The starting design is a 64-residue minibinder with three helices, modelled against a thiamine monophosphate synthase/TENI family protein from Kurthia. Its first two helices lie against the target, and the loop that follows them reaches across to neighboring target loops.

Target sequence: MKIHVLSDGKQTNEQFVKRVMHAETEIDALHFREYERTAKELYQLIDQCLQAGFPLHKMIVHDRLDVAHAHQIQTVQVGYRSLPIPVIRVRFSEFSIIESVHSIEELHKSEADQCMLSPIFHTSCKKDAIPLAADILQTAKRPYIALGGITPHNVHLVKSERIAIRSGFWEAENGCDILKIYREMRENYEEL

Starting binder sequence: MTSSELLDALDEAKRNGASAAEKRNIYLQILLEVDRTRGFLKRGAAANMPPEVLEFLRRIRRRQ

Structure prediction before any mutation:
């Protein structure tokens, strides 16, 4: 199983770097989802992670193509606020693109290289979002990164080999341990 | 036990060829510890749990 960690927009640079470095071996991809930061502030955060030794190839930047380009980060995630994918393909051809999608229809229509599909379960951060039904999720014809309400208690229900977590990482007592626990629960649920 | 200690105990049990029942007990203690620290049952996330997991956690919590 591959675990993507999304930033929560609530950390200082010191807090962010310390937590992700402590859990680095368990993080398969780190998403800089920092919409309230300026380009300079986001650039500095990523630079501090790189200086601390966080691997460049694990980094993904949301929306800020300019910051991703400046750090030579090859993967970006786009959503409703972002440039259209055809424009990115023509003007920023170096990027691998992940698109945020919210239905199986959107998943199948997406021209992105990968999709992040949400919400899989109910989440308090988007109270009016309706989770995708399990039987509808089985109709998926391409891989996706599963996001929304995924916990150690339900991760065995997630069919995707790729999960994304946000608050589950940042709010845990031990960020490294919680990622190991997600893996253990996914692999061993039948023993419960 | 802390999450680190429970994970260490699980790793030891796997190395020693522990039974499915022995490992199951450690997995359940891990889930209980995660809920203790994150409060998923109290925070209304019970709807996101499988019913069998939810009932089991509630039963263990009542015995403590």
């Amino acid at each position: 199983m591959k675990i993507h960690v999304l930033s929560d927009g609530k950390q200082t640079n010191e807090q962010f770097v310390k937590r992700v470095m402590h859990a680095e071996t368990e993080i398969d991809a780190l998403h800089f989802r920092e919409y309230e930061r300026t380009a300079k502030e986001l650039y500095q955060l990523i630079d501090q992670c790189l200086q601390a030794g966080f691997p460049l190839h694990k980094m993904i930047v949301h929306d800020r193509l300019d910051v991703a380009h400046a750090h030579q980060i090859q993967t970006v995630q786009v959503g409703y606020r972002s440039l259209p994918i055809p424009v990115i393909r023509v003007r920023f051809s170096e990027f691998s693109i992940i698109e945020s999608v919210h239905s199986i229809e959107e998943l199948h229509k997406s021209e992105a290289d990968q999709c992040m599909l949400s919400p899989i379960f109910h989440t308090s951060c988007k109270k009016d979002a309706i989770p995708l039904a399990a039987d509808i999720l089985q109709t998926a014809k391409r891989p996706y990164i599963a996001l929304g309400g995924i916990t150690p208690h339900n991760v065995h229900l997630v069919k995707s080999e790729r999960i994304a977590i946000r608050s589950g990482f940042w709010e845990a007592e031990n960020g490294c341990d919680i990622l190991k626990i997600y893996r253990e629960m996914r692999e061993n649920y039948e023993e419960l | 036990m802390t999450s680190s200690e429970l994970l260490d105990a699980l790793d030891e049990a796997k190395r020693n060829g522990a039974s499915a029942a022995e490992k199951r007990n450690i997995y359940l203690q891990i889930l209980l510890e995660v809920d203790r620290t994150r409060g998923f049952l109290k925070r209304g996330a019970a709807a996101n749990m499988p019913p069998e997991v939810l009932e089991f956690l509630r039963r263990i919590r009542r015995r403590q």

Every target residue named here has a three-digit number, while lower numbers and all substitutions belong to the binder. In helix 1, Leu7 rests on Asp177, Lys180 and Ile181, and Lys14 forms a salt bridge with Glu184. In helix 2, Tyr27, Ile30, Leu31 and Val34 cover a largely nonpolar stretch that includes Pro152, His153, Ile181 and Met185. The loop touches Phe121, Thr151, His153 and His156.

All structures and binding effects here are computed rather than measured, so they may be mistaken. Each mutant is built on and compared with the current lead, initially the starting design.

Binder Val34 nestles among Pro152, His153, Ile178 and Ile181, Arg38 pairs with Glu171, and Pro50 rests on His156. Could you check whether p.Val34Tyr, p.Arg38His and p.Pro50Gly give the target a stronger partner?

Prediction: No, a far weaker one, with no reliable binding position. Tyrosine may be too large for the valine's niche, histidine is poorly suited to a salt bridge, and glycine makes loops floppier. Any of these could contribute.

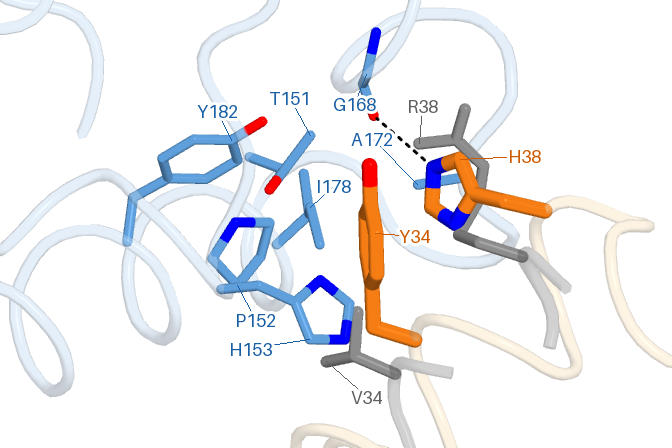
Binder p.Val34Tyr and p.Arg38His near target Pro152, His153, Gly168 and Ile178, with old side chains gray, new ones orange and target residues blue. Only one of the repeated predictions is pictured each time, with dashes for its possible hydrogen bonds; some don't hold up in repeat predictions, and the text doesn't count them.

Leu31 lies against Pro152, His153 and Met185, and its backbone hydrogen-bonds to His153. Pro50 meets His156, while Val53 only grazes His153. What consequence do p.Leu31Val, p.Pro50Val and p.Val53Asn have for binding?

Prediction: Binding becomes much weaker, and the complex cannot be modelled with confidence. Valine is shorter than leucine and less comfortable in a helix, though the other substitutions may matter as much.

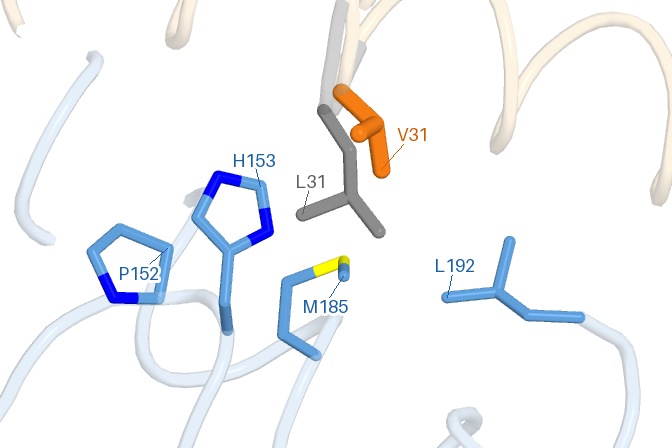
Binder p.Leu31Val beside target Pro152, His153 and Met185.

Leu31 and Val34 sit a helical turn apart, both against Pro152 and His153. Would p.Leu31Tyr with p.Val34Tyr tighten or loosen the grip?

Prediction: Loosen it greatly. No dependable arrangement emerges, which suggests that this closely fitted surface cannot take both bulky rings.

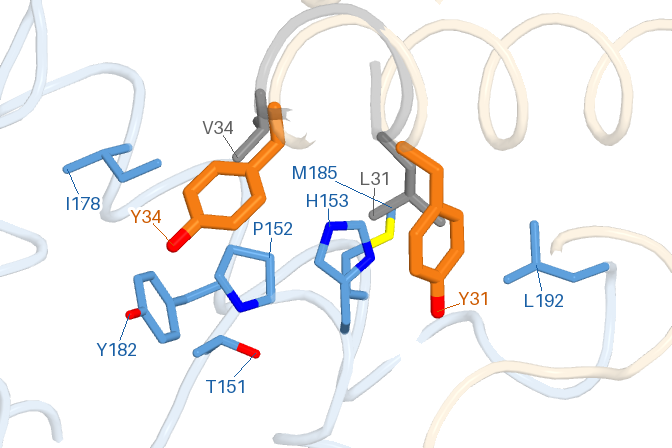
Binder p.Leu31Tyr and p.Val34Tyr around target Pro152, His153, Ile178 and Met185.

Val34 reaches Ile178 and Ile181 as well as Pro152 and His153, and loop residue Met49 also leans on His153. Would p.Val34Ala with p.Met49Leu disrupt binding?

Prediction: Yes, severely. Ala34 touches only Pro152, Leu49 makes no lasting contact, and Arg43 loses its salt bridge to Glu171. Both shorter side chains probably leave surface uncovered.

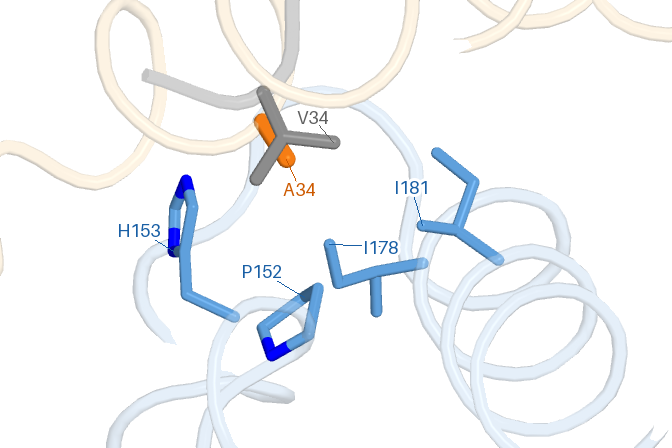
Binder p.Val34Ala facing target Pro152, His153, Ile178 and Ile181.

Tyr27 spreads over Met185, Asn188, Glu191 and Leu192, and Phe40 lies on Thr151 and His153. Is binding lost with p.Tyr27Met and p.Phe40Tyr?

Prediction: No, it improves, and this mutant becomes the current lead. Met27 keeps the tyrosine's partners except Glu191, and Tyr40 sits much as phenylalanine did. Arg38 gains a hydrogen bond to Ser167, while Ser3 leaves Asp177. Flexible methionine may fit its patch more easily, but the contacts do not clearly explain the gain.

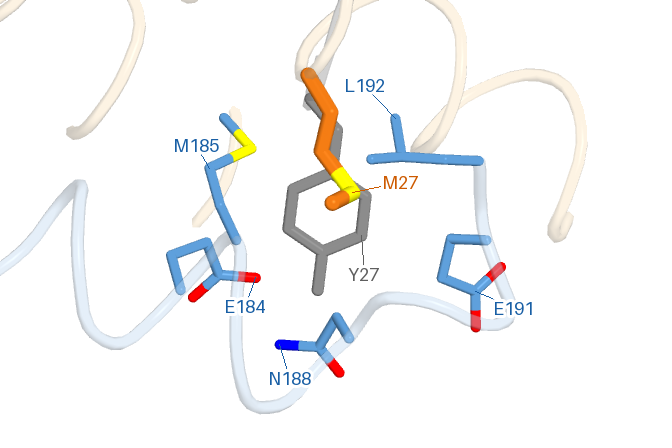
Binder p.Tyr27Met near target Met185, Asn188, Glu191 and Leu192.

Leu28 touches Leu192, and Arg38 now bonds to both Ser167 and Glu171. Do p.Leu28Phe and p.Arg38Gln offer the target a stronger partner than the current lead?

Prediction: Yes, a stronger one, and both are carried forward. Phe28 stays on Leu192. Gln38 gives up the salt bridge, instead hydrogen-bonding to the Gly168 backbone and resting on Ala172. A neutral amide suits a backbone partner, although the larger nonpolar surface at position 28 could also help.

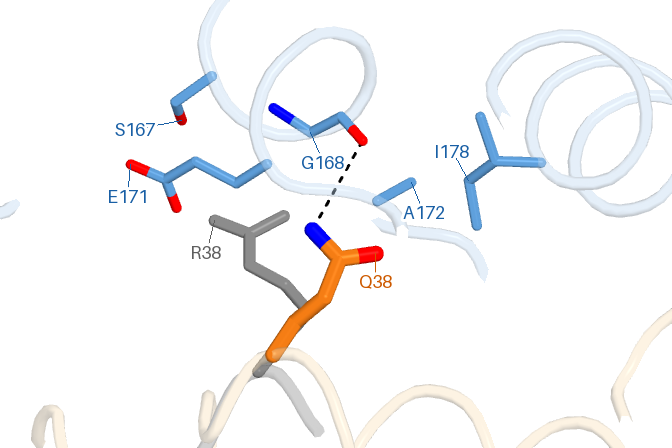
Binder p.Arg38Gln among target Ser167, Gly168, Glu171 and Ala172.

Phe28 contacts Leu192, Leu32 has no regular partner on the target, and Thr37 lies against Glu173. What happens to binding with p.Phe28Tyr, p.Leu32Tyr and p.Thr37Glu?

Prediction: It becomes stronger, and all three join the current lead. Tyr28 remains on Leu192 and Tyr32 stays out of the interface. Glu37 brings a negative charge near Glu173, while Glu33 moves away from that same residue. These contacts offer no clear reason for the improvement.

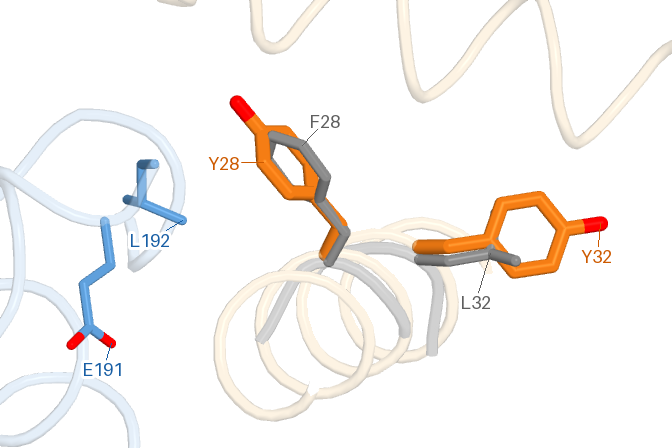
Binder p.Phe28Tyr and p.Leu32Tyr with target Glu191 and Leu192.

Arg24 touches Glu191 and Leu192, and Tyr28 shares Leu192. Asn48 now rests on Phe121 and His122, hydrogen-bonding to the His122 backbone and, through its own backbone, to Asn154. Would p.Arg24Tyr, p.Tyr28Val and p.Asn48Leu tighten or loosen the hold?

Prediction: Loosen it sharply. Tyr24 keeps only Leu192, and Val28 falls short of the target. Leu48 touches His122 and Gly149 but loses the hydrogen bonds. Position 48 probably needs a polar tip, and position 28 more reach.

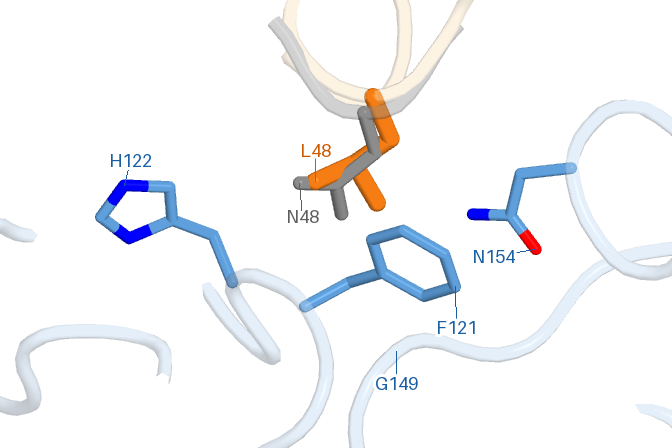
Binder p.Asn48Leu near target Phe121, His122, Gly149 and Asn154.

Tyr28 sits on Leu192, while Asp35 just brushes His153. Would p.Tyr28Phe with p.Asp35Glu disrupt binding?

Prediction: Yes, binding is weakened. Phe28 shifts to Tyr189, Glu35 still hardly meets His153, and Lys23 loses its salt bridge to Glu191. That loss may contribute, but it cannot be assigned to either substitution.

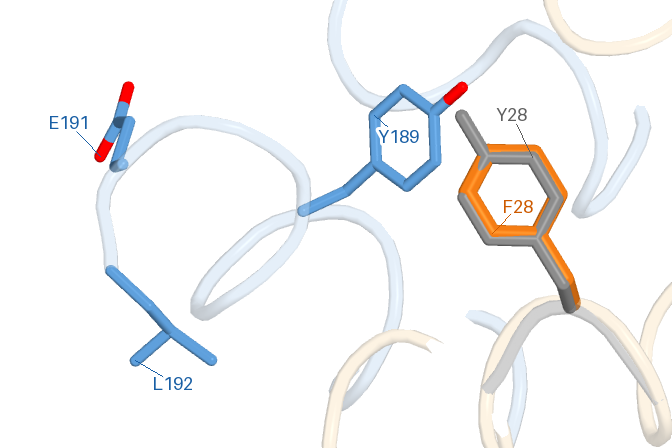
Binder p.Tyr28Phe beside target Tyr189, Glu191 and Leu192.

In the current lead, Val53 rests against His153, which Asp35 only skims. Is binding lost with p.Asp35Glu and p.Val53Asp?

Prediction: Yes, it declines steeply. Asp53 hydrogen-bonds to His156 and Glu35 remains marginal, while Gln38 loses its bond to Gly168 and Asn48 its bond to Asn154. Pulling a charge partly out of water may cost more than the new bond repays. Glu35, common to this mutant and the previous one, is also suspect.

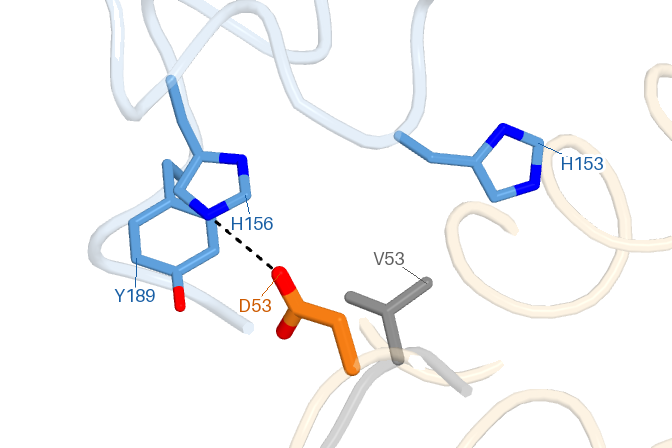
Binder p.Val53Asp near target His153, His156 and Tyr189.

Ala20 scarcely reaches Glu191, and Asn48 engages Phe121, His122 and Asn154. Can you tell whether p.Ala20Val with p.Asn48Asp gives the target a stronger partner?

Prediction: No, a roughly equivalent one, so the current lead stands. Val20 stays on the fringe. Asp48 keeps the asparagine's hold on Phe121 and His122 and adds a hydrogen bond to the histidine, but the bonds to Asn154 and from Gln38 to Gly168 disappear. Gains and losses may cancel.

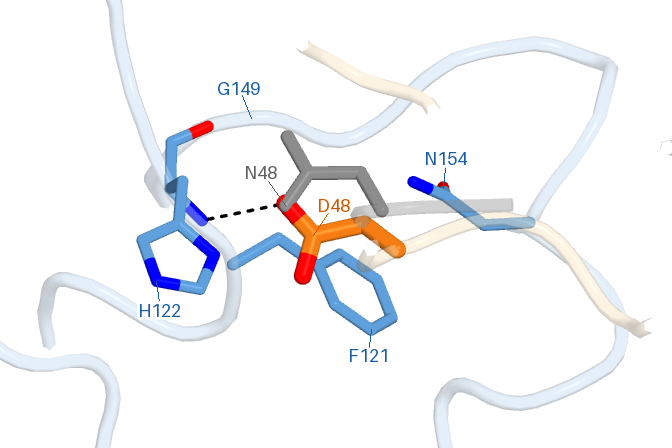
Binder p.Asn48Asp beside target Phe121, His122 and Asn154.

Leu7 lies on Asp177, Lys180 and Ile181, and Leu31 covers Pro152, His153, Met185 and now Leu192. What consequence do p.Leu7Met and p.Leu31Glu have for binding?

Prediction: It becomes far weaker, with no trustworthy placement of the binder. Burying glutamate against a mostly nonpolar surface is a plausible cause, though Met7 may share responsibility.

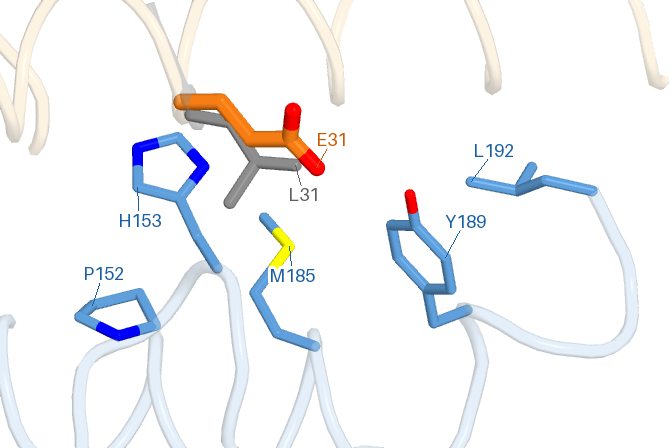
Binder p.Leu31Glu facing target Pro152, His153, Met185 and Leu192.

Tyr28 contacts Leu192, Asn48 holds Phe121, His122 and Asn154, and Leu57 passes lightly by His153. Would p.Tyr28Phe, p.Asn48Asp and p.Leu57Ile tighten or loosen the grip?

Prediction: Tighten it, making this the current lead. Asp48 adds its hydrogen bond to His122, this time keeping the link to Asn154. Phe28 moves onto Tyr189, joined by Val53 and a hydrogen bond from Glu52, while Ile57 sits clear of the target. The gathering around Tyr189 may explain the gain. Phe28 and Asp48 each appeared in mutants that did not improve, so their company seems to matter. The Lys23 salt bridge is lost here too, so it looks dispensable.

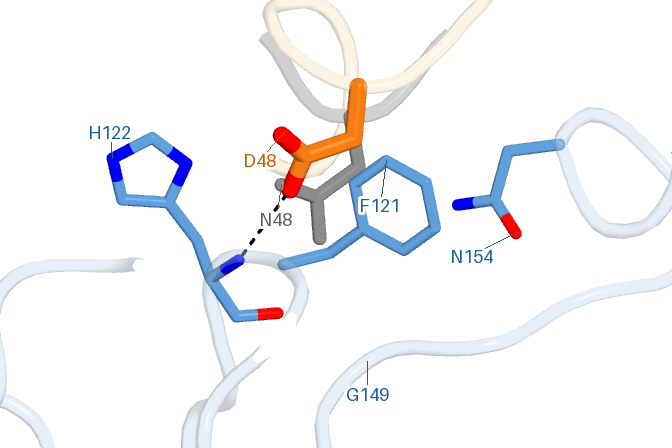
Binder p.Asn48Asp with target Phe121, His122, Gly149 and Asn154.

Leu7 still spans Asp177, Lys180 and Ile181, and Pro50 still meets His156. Would p.Leu7Met with p.Pro50Phe disrupt binding?

Prediction: Yes, badly. Met7 trades Asp177 for Glu184. Phe50 stays on His156 and forms a backbone-to-backbone hydrogen bond with His153, but Glu52 lets go of Tyr189. Proline's rigid ring may be needed to shape the approach to helix 3, although its role is not isolated.

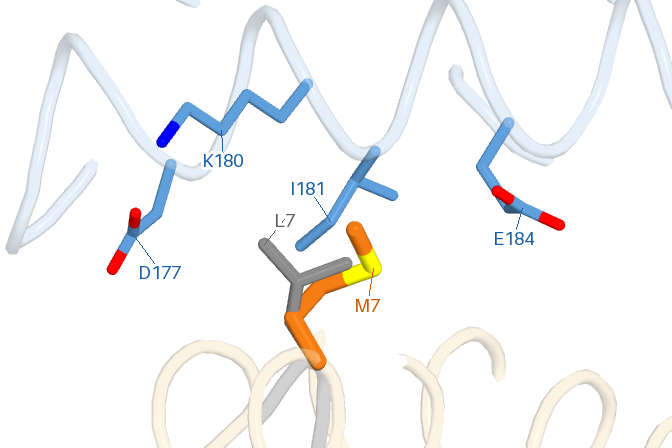
Binder p.Leu7Met along target Asp177, Lys180, Ile181 and Glu184.

Leu10 leans on Glu184, and Pro50 on His156. Is binding lost with p.Leu10His and p.Pro50His?

Prediction: Yes, it falls a long way. His10 gains a hydrogen bond to Glu184, but His50 leaves His156 for Tyr189 and Leu192. Phe28 comes off Tyr189, Val34 off His153, and Asp48 loses its bond to the His122 backbone. This again suggests that Pro50 organizes its surroundings.

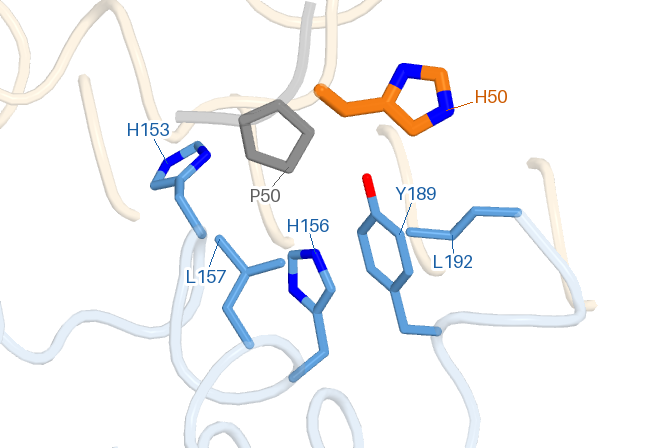
Binder p.Pro50His among target His156, Tyr189 and Leu192.

Ser4 hydrogen-bonds to Asp177, Ala20 just grazes Leu192, and Met27 lies across Met185, Asn188 and Leu192. Would you expect p.Ser4Ala, p.Ala20Phe and p.Met27Ser to give the target a stronger partner?

Prediction: No, a much weaker one. Ala4 touches Asp177 without the hydrogen bond, and small, polar Ser27 hardly reaches Met185 or Leu192. Phe20 finds Glu191, which probably cannot make up for those losses.

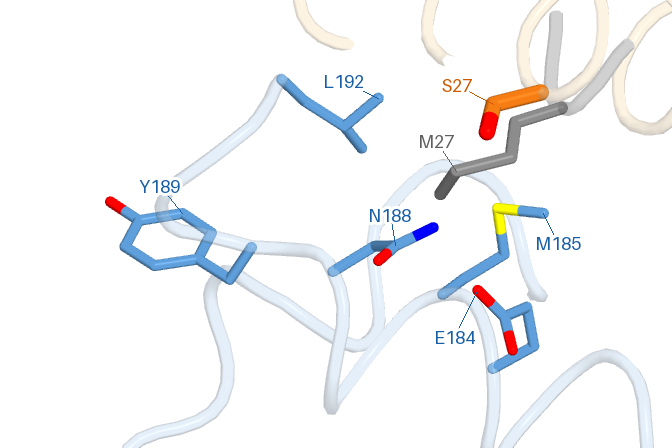
Binder p.Met27Ser opposite target Met185, Asn188 and Leu192.

Met27 covers Met185, Asn188 and Leu192, Phe28 rests on Tyr189, and Tyr40 lies on Thr151 and His153. What do p.Met27Tyr, p.Phe28Leu and p.Tyr40Phe, all returns to starting residues, do to binding?

Prediction: They weaken it. Tyr27 extends to Glu191 and hydrogen-bonds to Glu184, and Phe40 adds Pro152. However, Leu28 moves to Leu192, Val53 also leaves Tyr189, and Asp48 loses its bond to Asn154. Those contacts may be worth more than the ones gained.

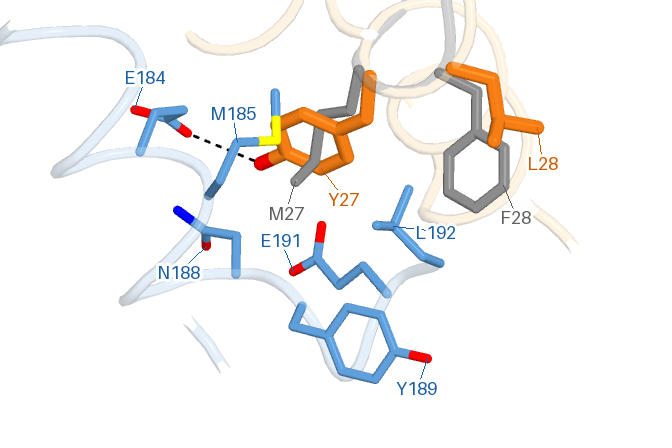
Binder p.Met27Tyr and p.Phe28Leu near target Glu184, Met185, Tyr189 and Leu192.

The best design overall is the mutant that brought in Phe28, Asp48 and Ile57 together. It is predicted to bind far better than the start, with a confidently modelled interface, and carries p.Tyr27Met, p.Leu28Phe, p.Leu32Tyr, p.Thr37Glu, p.Arg38Gln, p.Phe40Tyr, p.Asn48Asp and p.Leu57Ile.

Final binder sequence: MTSSELLDALDEAKRNGASAAEKRNIMFQILYEVDREQGYLKRGAAADMPPEVLEFIRRIRRRQ

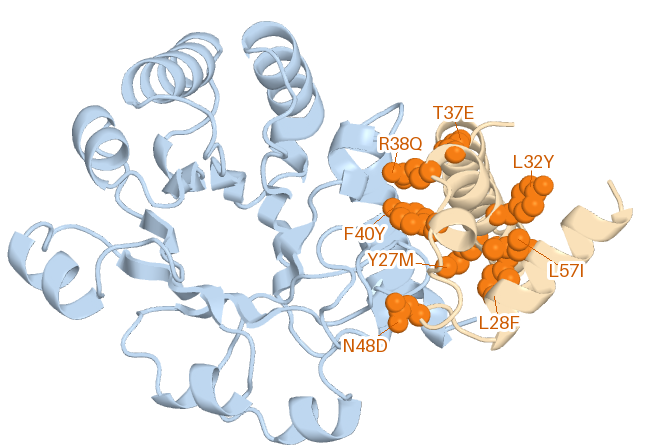
The whole final complex, with the target pale blue, the binder pale orange and side chains that differ from the start as orange spheres.

Because substitutions always came in groups, the preference at any single position is an inference. The predictions favor a close-fitting nonpolar core on helix 2, with Leu31 and Val34 over the target's Pro152, His153, Ile178, Ile181 and Met185, and a long side chain such as Met27 beside them. They favor an aromatic residue at position 28, which as phenylalanine can join Glu52 and Val53 around Tyr189. On helix 1, they favor keeping Ser4, Leu7 and Leu10 along the stretch from Asp177 to Glu184.

At the edges, the predictions favor polar groups that hydrogen-bond, with Gln38 toward the Gly168 backbone and aspartate or asparagine at position 48 toward His122. They also favor keeping Tyr40 and Met49 against His153, and Pro50 in the loop. The changes to avoid are shrinking, enlarging or charging the core at positions 31 and 34, small residues at 27 or 28, leucine at 48, extra acidic reach at 35, a polar or charged residue in place of Val53, and replacing Pro50.